The target is a Zn-dependent hydrolase: MTSKSRYQVCERVYAVGGDDITGGGDCCIYLVDCNSELLLIDAGVGRNTGRMMDLIGSLGFNPVSISTLILTHAHIDHIGGAKEVRDRTGCVVIAHRMDLDPIENGGSVTGSDLYGVRYDPVKVDRVIEGRSETFRCGDLDLLCIHTPGHTPGSISILIEVEGEKVLFGQDIHGPFFPELGSDLSLWRSSMHRLLELEADILCEGHFGVYYGKEEVRRYIEGYLTYYS

The starting binder is a nanobody: QVQLVETGGGLVQPGGSLRLSCTASGFPFHNSEMNWVRQAPGKGLEWLSSISSQGYYTTYADSVKGRFTISRDNAKNTLYLQMNSLQPDDTAVYFCARSPGLFGPLFIDYWGQGTQVTVSS

Residues are numbered sequentially along each chain, not by an antibody scheme. The binder's CDR2 loop meets the target loop from D19 to G23, hydrogen bonding to its acidic D19 and D20. Binder N31, in CDR1, bonds to the backbone of target F207. CDR3 covers a largely aromatic surface that includes target Y115, P175, F177, F207 and Y226. All structures and outcomes here are computed, and none has been measured. The starting binder is the first running best.

How does L to F at position 102 rate for predicted binding: helpful, harmful or neutral? Neutral, so leucine stays. This CDR3 leucine rests against target Y115 and bonds to it through its backbone. Phenylalanine loses the bond but touches target G25 and D77 as well as Y115, perhaps an even trade.

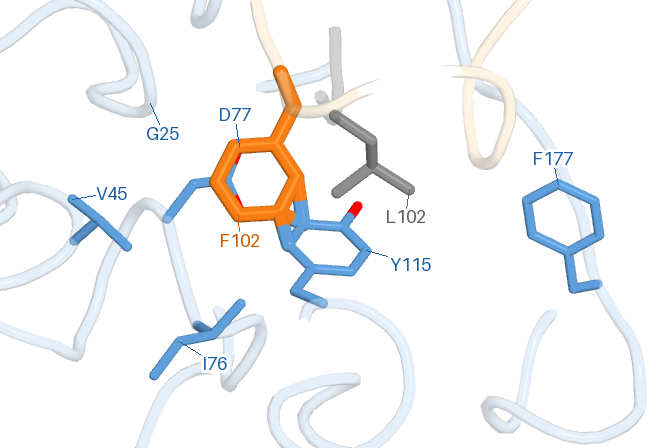
L to F at position 102, with the old side chain gray, the new one orange and target residues, including G25, D77 and Y115, blue. Throughout, dashed lines are the polar contacts of just the one model drawn; the discussion ignores those that don't recur across predictions.

How does Q to S at position 54 compare with the running best in predicted affinity? It falls short and is dropped. The CDR2 glutamine lies against target D20 and makes a backbone hydrogen bond to it. The variant cannot be placed reliably, but serine may be too short to preserve that packing.

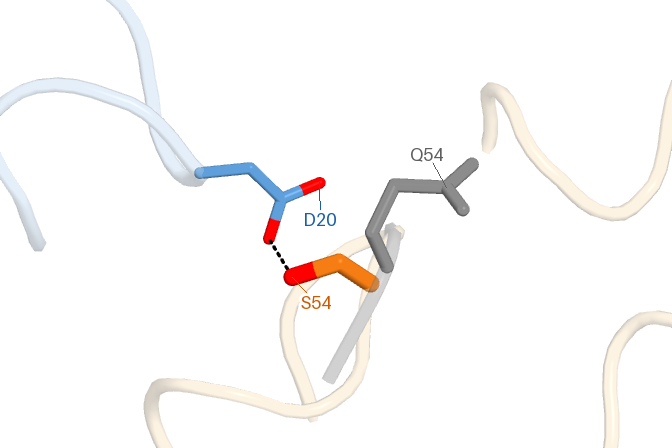
Q to S at position 54, beside target D20.

Does S to G at position 52, with F to E at position 107, improve or worsen predicted binding? It worsens it, and neither mutation is kept. Binder S52 hydrogen bonds to target D20, while binder F107 covers target P175 and F177. The new pose is uncertain. Losing the hydroxyl, putting charge on a nonpolar patch, or both could be responsible.

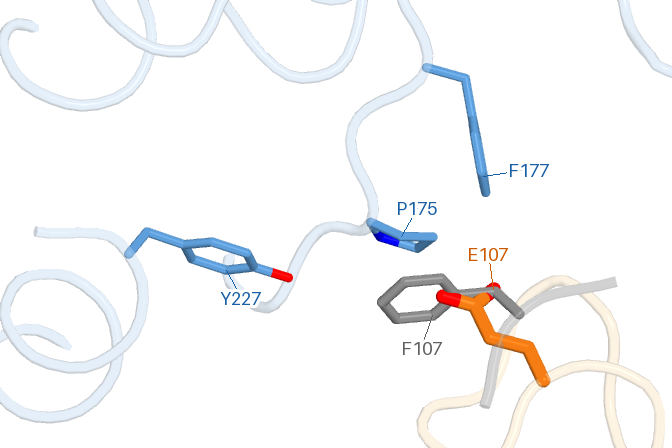
F to E at position 107, near target P175, F177 and Y227.

Is the variant with Y to S at position 56 predicted to bind worse than the running best? No, better, and it becomes the running best. The CDR2 tyrosine leans on target R6 and D20. Serine keeps the backbone bond to D20 and adds one from its side chain, suggesting that a short donor suits this carboxylate.

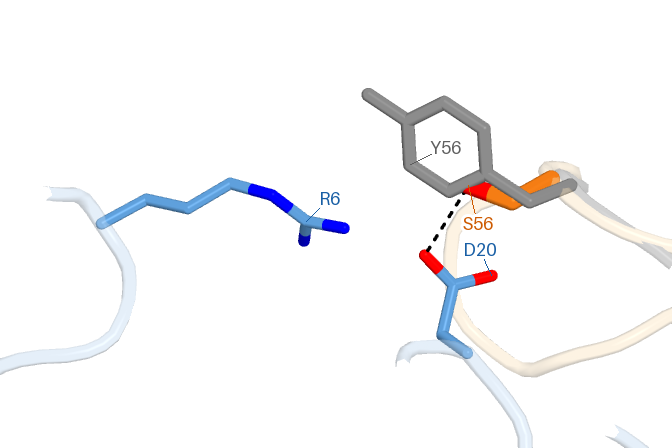
Y to S at position 56, near target R6 and D20.

True or false: G to R at position 104 leaves predicted binding about equal? False; it improves, and the mutation is carried forward. Neither residue at this CDR3 position touches the target consistently in this comparison, so contacts do not explain the gain.

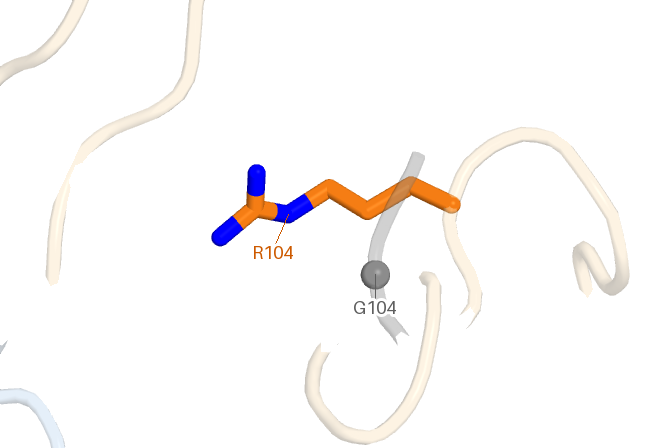
G to R at position 104, with no target residue close enough to draw.

Is N to T at position 31 expected to reinforce the interaction? No, to undermine it badly, so asparagine stays. In the running best it sits against target F207 and hydrogen bonds to that residue's backbone and to target Y210. Threonine yields no dependable pose, and its shorter, branched side chain may fail to reach both partners.

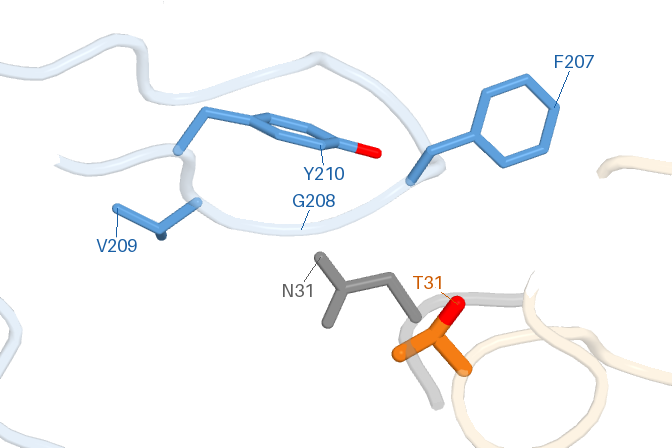
N to T at position 31, near target F207 through Y210.

Does N to F at position 31 help, hurt or leave predicted binding alone? It hurts greatly and is rejected. The model finds no trustworthy placement, and a phenyl ring cannot make the amide's bonds to target F207 and Y210. With both small and large replacements failing, those bonds probably matter.

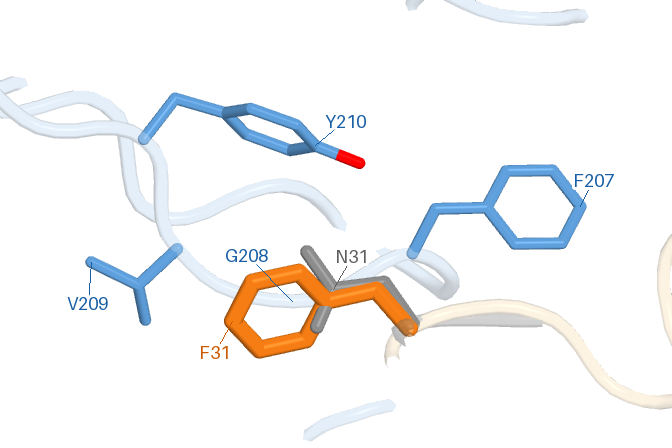
N to F at position 31, laid onto the earlier pose near target F207 through Y210.

How does the predicted affinity with S to M at position 53 compare with the running best's? It falls far short, so serine remains. This CDR2 residue bonds to target D19 through both backbone and hydroxyl. Methionine's placement is unresolved, but it lacks the hydroxyl and may crowd a close polar fit.

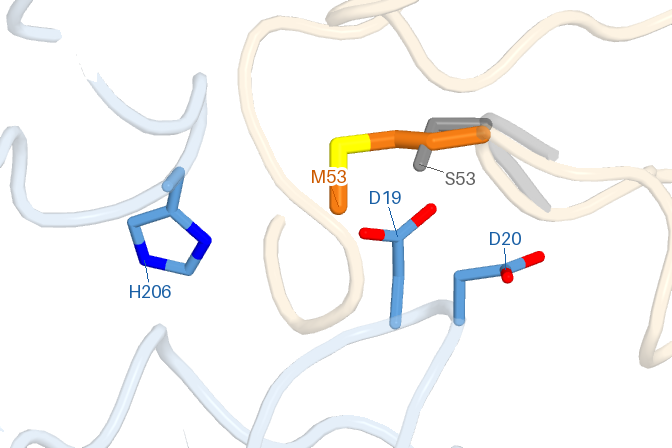
S to M at position 53, laid onto the earlier pose near target D19, D20 and H206.

Do L to Y at position 102 and F to W at position 107 together improve or worsen predicted binding? They worsen it sharply and are discarded. In the running best, binder L102 touches target G25 and Y115, and binder F107 touches target P175 and F177. The larger side chains may not fit, though there is no reliable pose and neither can be blamed alone.

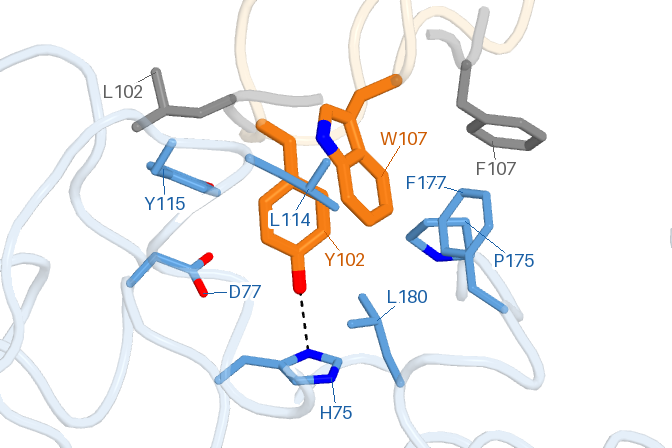
L to Y at position 102 and F to W at position 107, near target residues including Y115, P175 and F177.

Is the variant with R to W at position 98 and G to N at position 101 predicted to bind worse? Yes, far worse, and the running best stands. In CDR3, R98 lies on target F207 and bonds to target Y223, while G101 grazes target Y115 and H206. The variant's geometry is uncertain; it may lose the arginine's bond or lack room for asparagine.

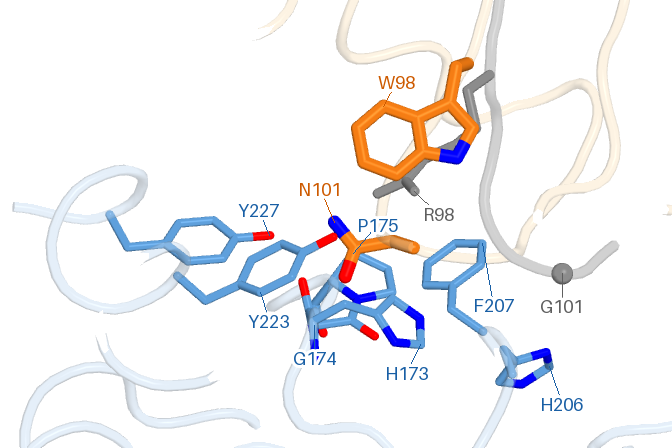
R to W at position 98 and G to N at position 101, laid onto the earlier pose near target H206, F207 and Y223.

True or false: P to F at position 105 with F to Y at position 107 matches the running best in predicted binding? False; the variant does better, and both mutations are kept. Binder position 105 makes no steady contact before or after, and binder Y107 covers target P175 and F177 just as phenylalanine does. The contacts reveal neither the cause nor which mutation matters.

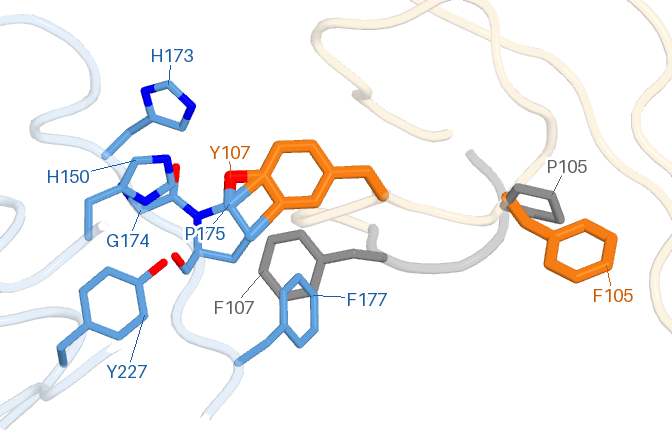
P to F at position 105 and F to Y at position 107, with target residues including H173, P175 and F177.

Is Y to D at position 57 expected to strengthen the interaction? No, to weaken it greatly, so tyrosine stays. This CDR2 residue spans target D20 through G23 and R51, bonding to R51 and the I21 backbone. Aspartate makes only a bond to the backbone of target G24. Elsewhere, binder S52 loses its packing on target D20, binder S53 gains bonds to D20, and binder D109 gains packing on target Y226. Losing the ring and adding negative charge near an acidic loop probably outweigh those gains.

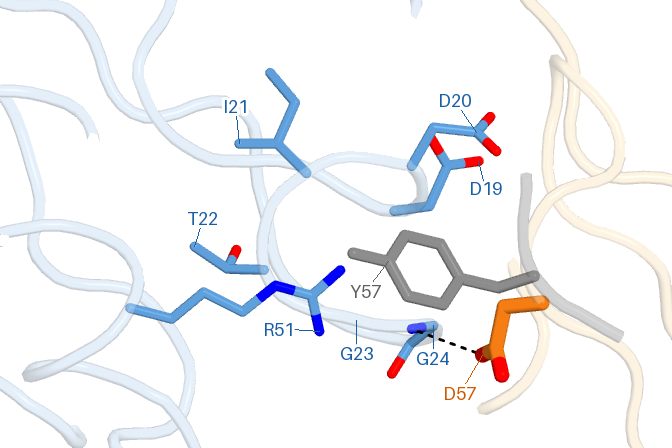
Y to D at position 57, near target D19 through G24 and R51.

Is L to M at position 102 helpful, harmful or neutral for predicted binding? Neutral, and it is not adopted. Leucine now touches only target G25. Methionine reaches target H75, D77, G111 and Y115, with a backbone bond to D77, while binder F103 gains target P175, F177 and L180. More contacts need not mean a better design, and this position seems to tolerate several hydrophobic shapes.

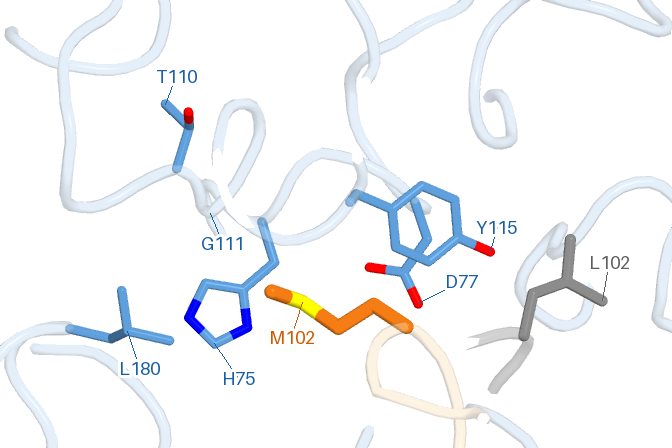
L to M at position 102, with the old binder laid onto the new pose near target H75, D77, G111 and Y115.

Where does S to G at position 53, with F to L at position 103, stand in predicted affinity? Far below the running best, so both are dropped. The variant, which has no clear pose, removes a hydroxyl that bonds to target D19 and a ring that rests on target Y115. Either loss could matter, though the first agrees with the methionine result at position 53.

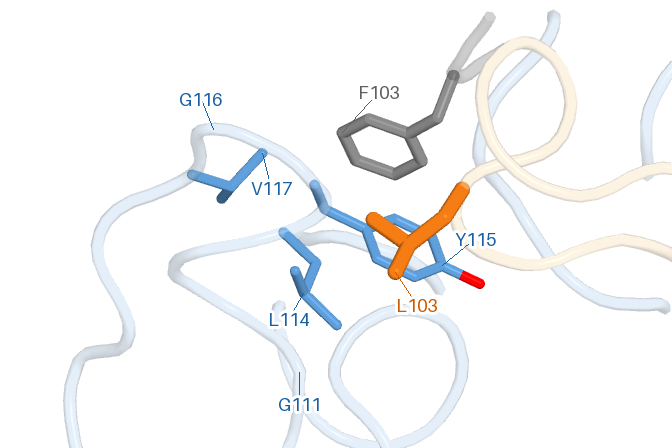
F to L at position 103, laid onto the earlier pose near target L114 and Y115.

Does Y to H at position 57 improve or worsen predicted binding? It worsens it severely and is rejected. Histidine gives no convincing pose. Aromatic character alone seems insufficient, perhaps because tyrosine's length and hydroxyl are needed to engage target I21 and R51.

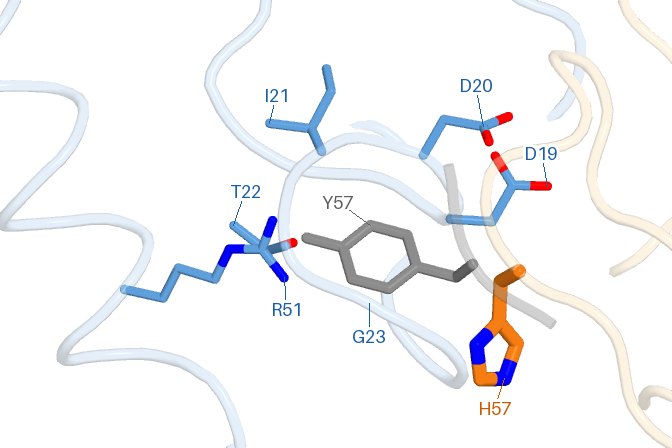
Y to H at position 57, near target D19 through G23 and R51.

Is the variant with I to F at position 108 predicted to bind worse than the running best? No, better, and it takes over. Neither side chain contacts the target steadily. However, binder P100 trades packing on target F207 for P175 and gains a backbone bond to target H173, while binder L102 meets target H75. The ring may act indirectly by reshaping CDR3.

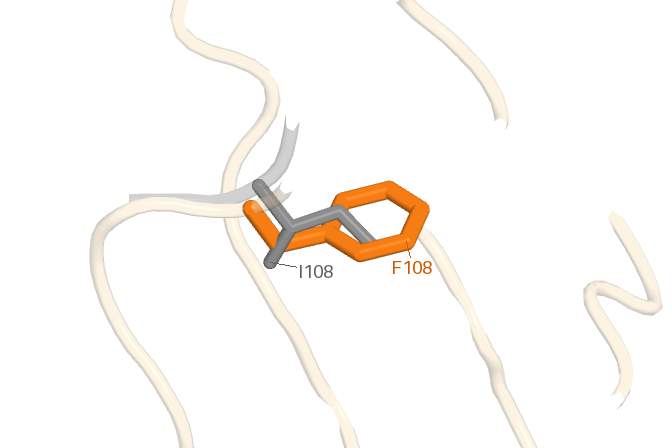
I to F at position 108, with no target residue close enough to draw.

True or false: E to S at position 33 with Y to F at position 107 leaves predicted binding about equal? False; it is worse, and neither is kept. Serine removes a negative charge near target D19 and only brushes that residue, while either ring at binder position 107 covers target P175 and F177. Relieving repulsion might be expected to help, so the contacts leave this joint loss unexplained.

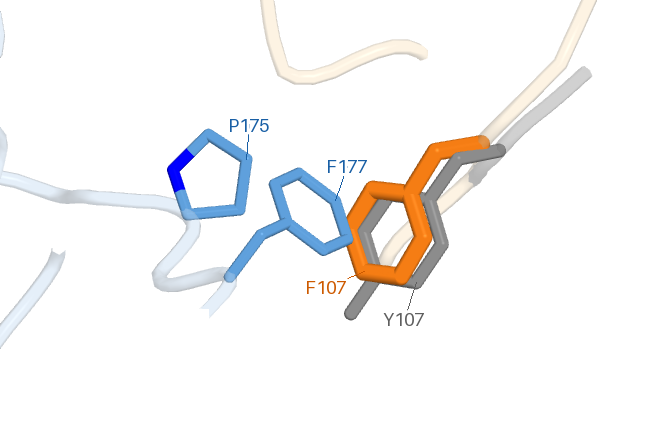
Y to F at position 107, near target P175 and F177.

The overall best carries S56, R104, F105, Y107 and F108, and is predicted to bind far better than the start: QVQLVETGGGLVQPGGSLRLSCTASGFPFHNSEMNWVRQAPGKGLEWLSSISSQGSYTTYADSVKGRFTISRDNAKNTLYLQMNSLQPDDTAVYFCARSPGLFRFLYFDYWGQGTQVTVSS

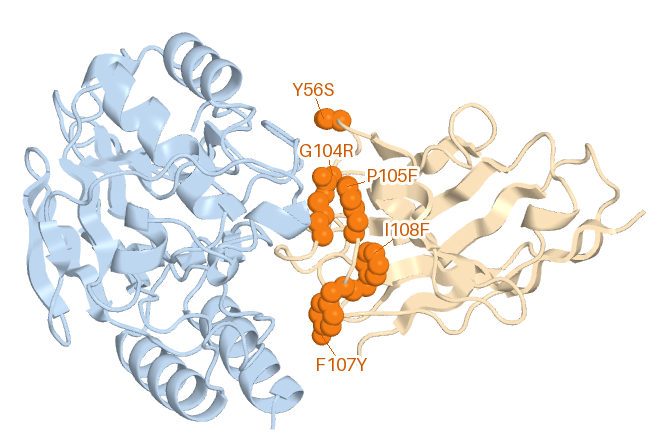
The final complex, with the target pale blue, the binder pale orange and side chains that differ from the start as orange spheres.

Against this target, the predictions favor a CDR2 rich in hydrogen bond donors around target D19 and D20: serines at binder positions 52, 53 and 56, glutamine at 54 and tyrosine at 57. Near target F207, they favor the amide of binder N31 and, on evidence from a paired change only, binder R98 and G101. They also favor a hydrophobic side chain at binder position 102 and tyrosine or phenylalanine at 107, over target P175 and F177. Binder R104 and F108 help, possibly through loop shape, although R104 does touch target G25 in the final model.

The predictions argue most clearly against replacing binder N31, S53 or Y57. Less certainly, since these mutations come in pairs, they discourage an acidic or oversized side chain at binder position 107.